Q: What surface does the antibody Fv cover on its target, a bacterial DUF1330 domain-containing protein?

A: A largely helical patch and a neighbouring strand. All structures and binding effects here are model predictions, and experiments might show otherwise.

Q: Here is the target: MKVMMQVECRDWDHWKKAYDAHAPVRVGFQQDIFVGHEAENPNNVVLIVEIPSMEAMQEFMQRPDNAKAIADSGVNVESIKVTPLAD

And the starting binder: VH: EVQLVQSGAEVKKPGSSVKVSCKASGYISNFSLIHWVRQAPGQGLEWIGYIAITFGFPKYAQKFQGRVTLTSDKSTSTAYMELSSLRSEDTAVYYCARNLWFSTSRIVWGQGTTVTVSS VL: DIQMTQSPSSLSASVGDRVTITCRASEHIDGALSWYQQKPGKVPKLLIYNADNLEEGVPSRFSGSGSGTDFTLTISSLQPEDVATYYCQHDYRSLWTFGQGTRLEIK

Backbone model:
Amino acid sequence: MKVMMQVECRDWDHWKKAYDAHAPVRVGFQQDIFVGHEAENPNNVVLIVEIPSMEAMQEFMQRPDNAKAIADSGVNVESIKVTPLAD
Amino acid sequence: EVQLVQSGAEVKKPGSSVKVSCKASGYISNFSLIHWVRQAPGQGLEWIGYIAITFGFPKYAQKFQGRVTLTSDKSTSTAYMELSSLRSEDTAVYYCARNLWFSTSRIVWGQGTTVTVSS
Amino acid sequence: DIQMTQSPSSLSASVGDRVTITCRASEHIDGALSWYQQKPGKVPKLLIYNADNLEEGVPSRFSGSGSGTDFTLTISSLQPEDVATYYCQHDYRSLWTFGQGTRLEIK
């Protein structure tokens, strides 16, 4: 299923570097369709990704290594919004 | 700041069921979990399970699997715990608590709901 | 489910004493360990999260240590207001189990 993720970060370049470094952990769970930001607000990250299910996303996000990756990426964790998409 | 407000005290007979509500006020992240914990008089804390309030995915402690049902209503930011086939040993204070999927820092507790099961 | 065994179940100490409470997990939980203080009629209060992180507003006499399966809560100098029951709790993969509690009293 496709989902859109919206995330506020402190710095796009820092976030993107951390996101790319964490890519091996996402193999087999998530396929990136779009990874970018709002054109006029680079710290407002937008992801469109393919995942198996929302339950799978919940289980993935609860892996011990993801808490550290999120903290190191400079994300405002309370800003994270996930929206299921339909086509 | 998030606050959790629980429904009022309940007195129930053995064999019946009870449904306790936990309403979150203020902004709730999509990553919020509502945990349910109980404490019988003079006893320790016992985890029942959690639900992801926005997406409705529950997990249960093995002891409660099959007797408890956790649900949520994201439009009202409210979580519910229903416990069936009540026994006297289910007499306890039932708490809800909110954390994020990946952190217990800044955890918020509801005020607790007393459930008394007596014949 | 991961079991948490807390020791001792009760203890009595004098004001100013160093107090240590231990907690053992039945499985490796990394550092996913919290400590709570609960006074009669009150909701539990978080003291320590992620094994050794002090929660905002908690006195610095409280500290936590450990990783894997063995964890410790330390109160460096016991104060009268520290009379309470203390619980350890794992949150490994968002699943919870509490220890049975440790009742702390002043001599």

How are residues labelled?

A: Sequentially along each chain, with no antibody numbering scheme. Binder residues carry VH or VL; the rest are the target's. Each step is compared with the template, the best design so far.

Q: VH K59 forms a salt bridge with E59. How does VH K59R affect the bound state?

A: Predicted stability is about the same, so the template stays. Arginine reaches both E55 and E59, but either positive side chain seems to suffice.

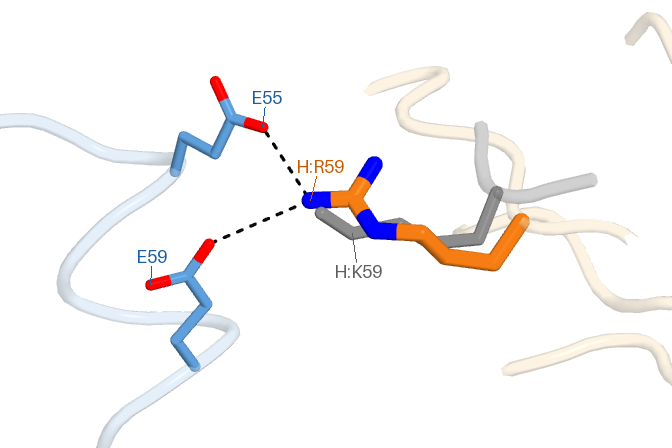
VH K59R beside E55 and E59, with the old side chain gray, the new one orange and target residues blue. Here and below, any dashes link polar atoms that lie close in one sampled model; only those that persist from model to model count as bonds in the text.

Q: VL S94 hydrogen-bonds to Q62 and rests against it. Could VL S94G boost affinity?

A: Yes, the predicted boost is large, and this becomes the template. Glycine only grazes Q62, while VL D30 now meets P64. Losing the side chain may let the light-chain loops settle better.

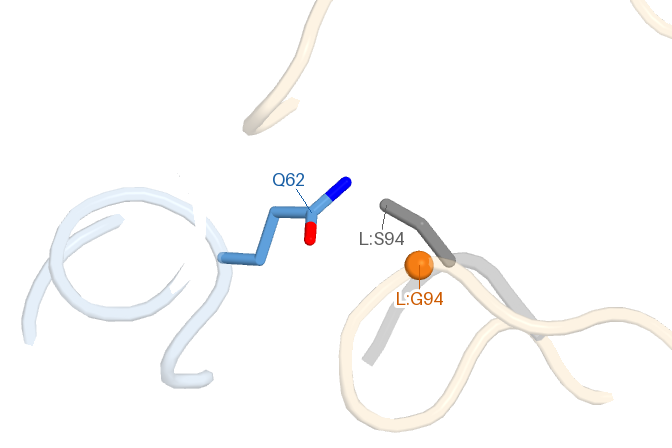
VL S94G beside Q62.

Q: VH I28 has no steady target contact. Is the interaction likely to be reinforced by VH I28T?

A: Yes, it is modelled as reinforced, and the replacement is kept. Threonine hydrogen-bonds to the backbone of E78, while VH S29 gains packing and a backbone-to-backbone bond there. The small polar side chain probably anchors the loop.

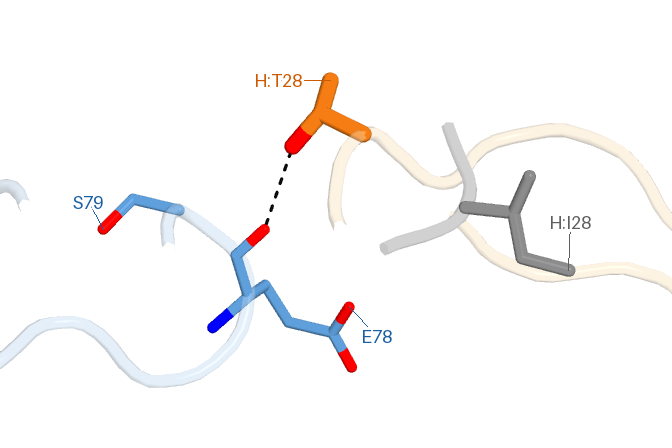
VH I28T near E78 and S79, with the old binder overlaid on the new pose.

Q: VH N30 lies against K81 and V82 and hydrogen-bonds to the latter's backbone. Would VH N30V hurt the grip?

A: Yes, predicted binding weakens, so asparagine stays. Valine touches only V82, and VH T28 and VH S29 lose their hold on E78. The asparagine's hydrogen bond may position this whole stretch.

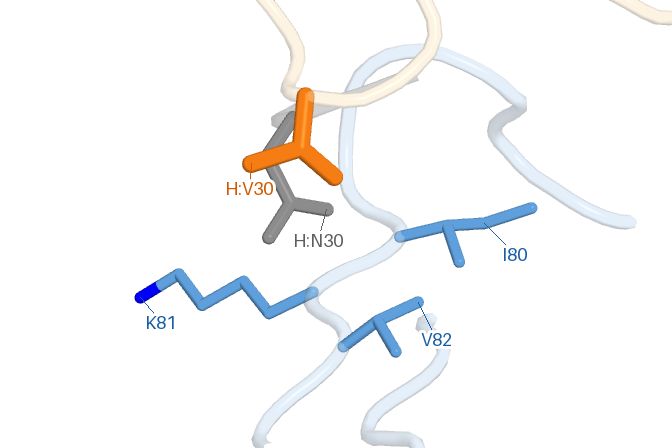
VH N30V beside I80, K81 and V82.

Q: Neither VH T104 nor VL A32 steadily touches the target. Does VH T104V/VL A32E hurt binding?

A: No, it is predicted to help, and both are carried forward. The glutamate lies against P64, while the valine makes no steady contact. The added packing may matter, but neither replacement can be credited alone.

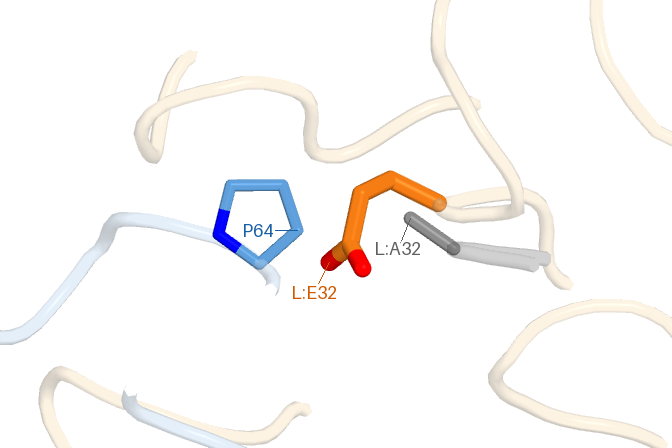
VL A32E beside P64.

Q: VH S29 nestles against E78 and hydrogen-bonds to the backbones of E78 and I80. What does VH S29R do to the bound state?

A: It is strongly destabilised in the model, so serine stays. Arginine merely brushes both residues; VH T28 loses its bond, VH N30 leaves K81, and VH F102 leaves A67. Despite the acidic neighbour, arginine is probably too bulky here.

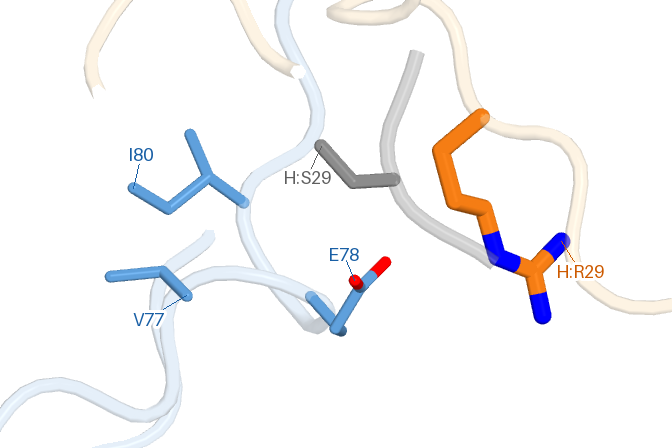
VH S29R near V77, E78 and I80.

Q: VL R93 only grazes Q62 and R63. Could VL R93A boost affinity?

A: No, predicted affinity falls, and arginine is retained. Alanine skims Q62 and VH L100 gains E78, but VH F102 loses M61 and VL D30 loses P64. The arginine may support the surrounding loops indirectly.

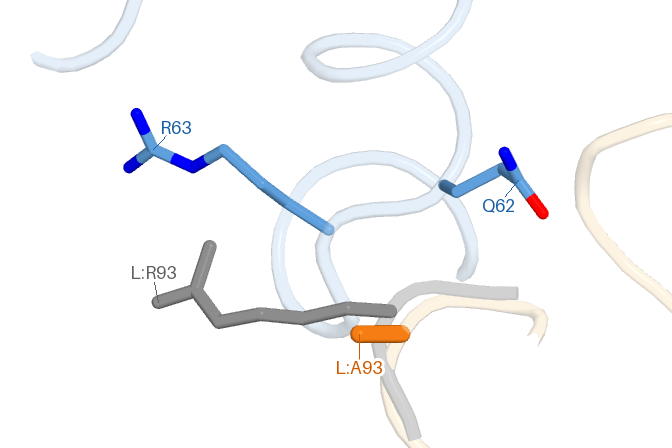
VL R93A beside Q62 and R63.

Q: VH T28 hydrogen-bonds to the E78 backbone. Is VH T28Q likely to reinforce the interaction?

A: No, it is predicted to undermine it badly, so threonine stays. Glutamine scarcely touches E78, and VH F55 loses P84. Polarity alone seems insufficient; the donor probably needs threonine's short reach.

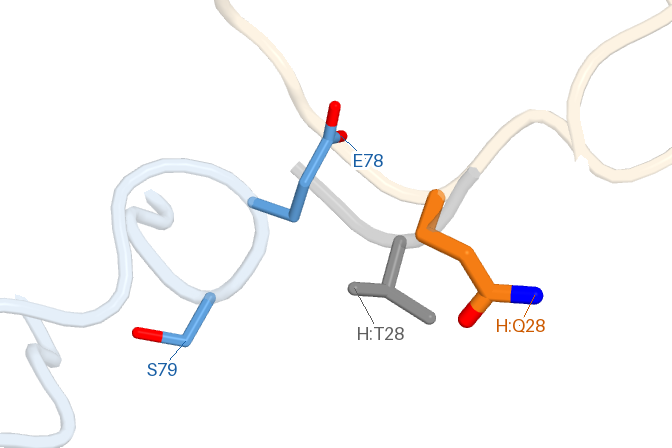
VH T28Q near E78 and S79.

Q: VH Y50 hydrogen-bonds to Q58 and Q62, and VH F102 sits among M61, A67, I70, V77 and I80. Would VH Y50V/F102P hurt the grip?

A: Yes, the expected loss is large, and both are dropped. The model cannot place this binder reliably, so its contacts are unknown. Proline could leave the hydrophobic pocket unfilled and bend the loop, but the two effects cannot be separated.

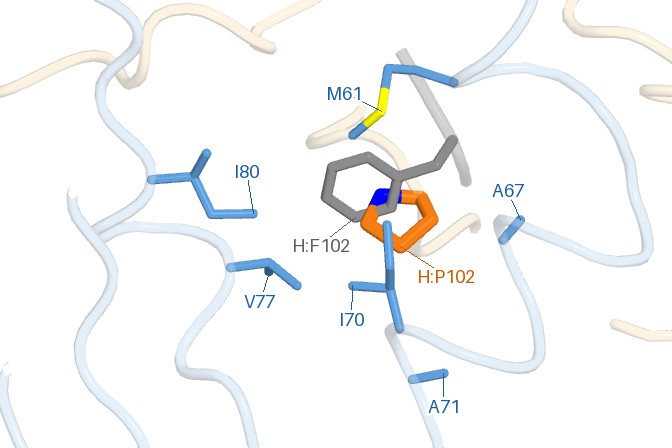
VH F102P with M61, A67, I70, A71, V77 and I80.

Q: VH F31 presses against M61, I80 and V82. Does VH F31L hurt binding?

A: No, predicted binding improves, and leucine joins the template. It keeps the same partners, while VH F57 loses Q58. The contacts don't explain the gain, though leucine may fit more comfortably than a ring.

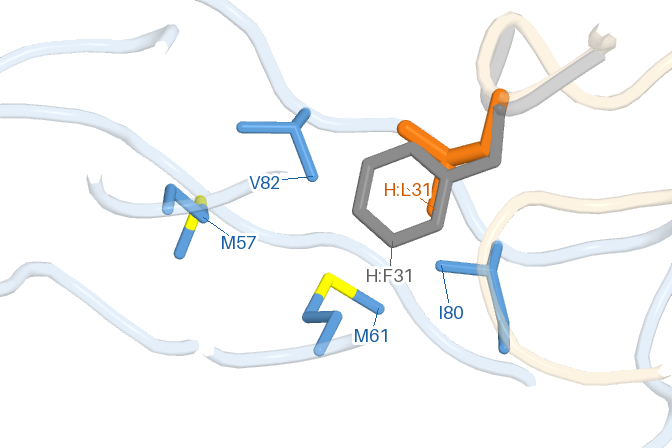
VH F31L with M57, M61, I80 and V82.

Q: VH F55 rests on M54 and P84. How would you characterise the impact of VH F55I?

A: The modelled complex is destabilised, so phenylalanine stays. Isoleucine touches M54 and E55 but misses P84. VH F57 loses M54, VH K59 loses its salt bridge to E55, and VL R93 nears the like-charged R63. Spanning M54 and P84 may take a large hydrophobic ring.

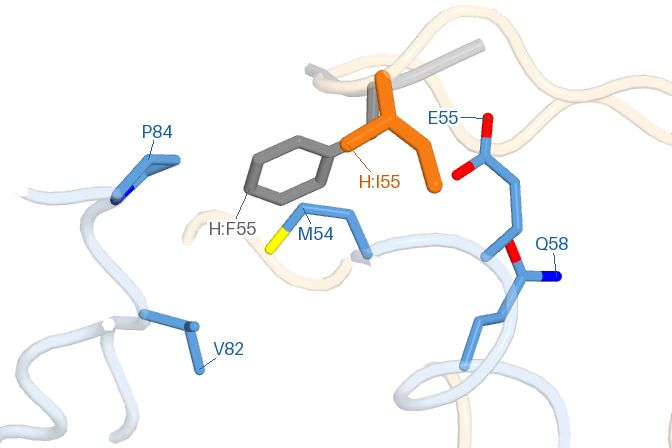
VH F55I with M54, E55, Q58, V82 and P84.

Q: VH L33 brushes Q58 and Q62, and VH F55 still spans M54 and P84. Could VH L33K/F55H boost affinity?

A: No, predicted affinity drops sharply, and neither is kept. Lysine only skims the same glutamines. Histidine keeps M54 and bonds to Q58 but misses P84. The VL R93 backbone gains a bond to Q62, whereas VH Y50 loses Q62, VH F57 loses M54 and VH K59 loses E55. Added polarity may disrupt packing, though either replacement could be responsible.

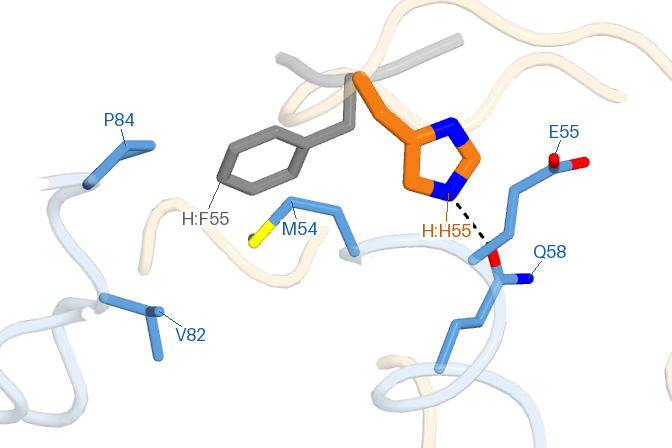
VH F55H with M54, E55, Q58, V82 and P84.

Q: VH F57 lies against M54 and E55. Is the interaction likely to be reinforced by VH F57L?

A: No, it is predicted to stay much as it is, and so does the template. Leucine keeps both partners and adds Q58, while VH S29 gains a backbone bond to E78. A ring seems unnecessary here.

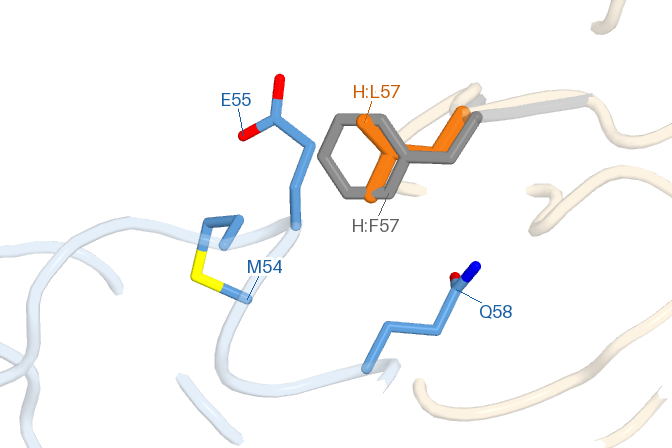
VH F57L beside M54, E55 and Q58.

Q: VH Y50 hydrogen-bonds to Q58 and Q62. Would VH Y50N hurt the grip?

A: No, predicted binding holds about steady, leaving the template unchanged. Asparagine makes no steady contact, VH W101 gains M54, and VL Y92 loses P64. The tyrosine's bonds appear dispensable, which casts suspicion on VH F102P in the earlier pair without proving it.

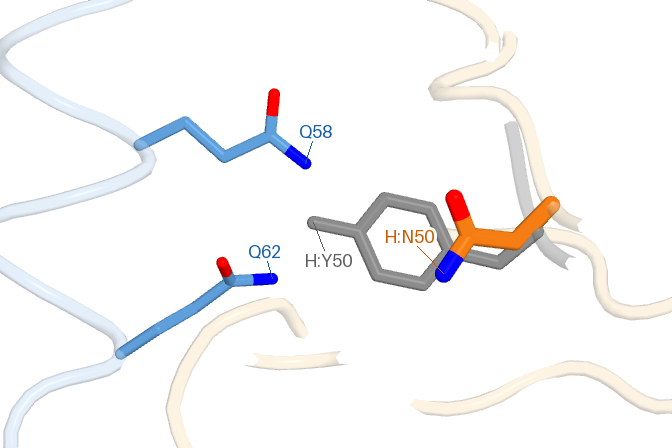
VH Y50N near Q58 and Q62.

Q: VH L31 contacts M61, I80 and V82. Does VH L31I hurt binding?

A: No, computed binding is essentially unchanged, and leucine remains. Isoleucine keeps I80 and V82 but loses M61, and VL R93 approaches R63. Either aliphatic shape seems to suit this patch.

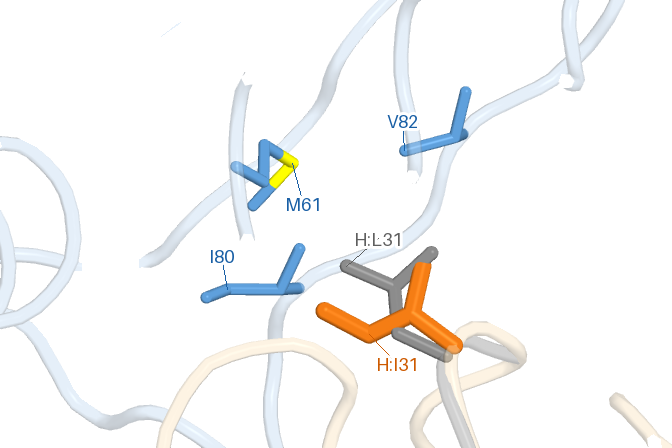
VH L31I beside M61, I80 and V82.

Q: VH L33 only brushes Q58 and Q62. What does VH L33I do to the bound state?

A: Its predicted stability hardly changes, so the template stands. Isoleucine touches the glutamines just as lightly, VH F102 loses A67, and VL R93 nears R63. This marginal contact apparently tolerates a conservative swap.

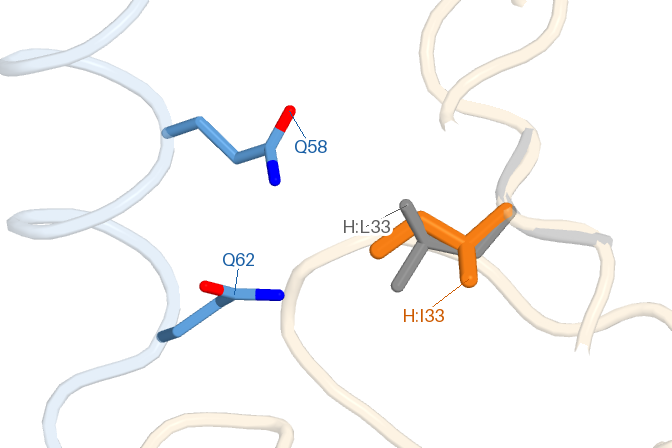
VH L33I near Q58 and Q62.

Q: Which design is best overall?

A: The one carrying VH I28T/F31L/T104V and VL A32E/S94G. It has a confidently modelled interface and is predicted to bind far better than the start.

Its sequence is: VH: EVQLVQSGAEVKKPGSSVKVSCKASGYTSNLSLIHWVRQAPGQGLEWIGYIAITFGFPKYAQKFQGRVTLTSDKSTSTAYMELSSLRSEDTAVYYCARNLWFSVSRIVWGQGTTVTVSS VL: DIQMTQSPSSLSASVGDRVTITCRASEHIDGELSWYQQKPGKVPKLLIYNADNLEEGVPSRFSGSGSGTDFTLTISSLQPEDVATYYCQHDYRGLWTFGQGTRLEIK

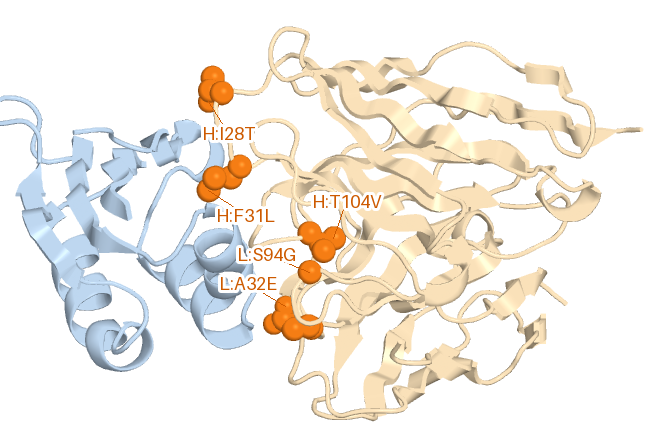
The final complex, with the target pale blue, the binder pale orange and side chains that differ from the start as orange spheres.

Q: What does this target want from a binder?

A: The predictions favor short polar side chains that bond to its backbone from E78 to V82: VH T28, VH S29 and VH N30. Hydrophobic packing carries much of the rest, with leucine or isoleucine at VH 31, phenylalanine at VH 55 spanning M54 and P84, and phenylalanine or leucine at VH 57. VH W101 and VH F102 cover the helical surface around M61, though neither is varied alone.

Positive side chains face the acids, with VH 59 at E55 and E59 and the untested VH R98 at E78. Near Q62 and P64, the predictions favor VL G94 and VL R93, and possibly VL E32.

They argue against long side chains at VH 28 or VH 29, losing the hydrogen bond at VH 30, trimming VH F55 or VL R93, and the pairs VH Y50V/F102P and VH L33K/F55H.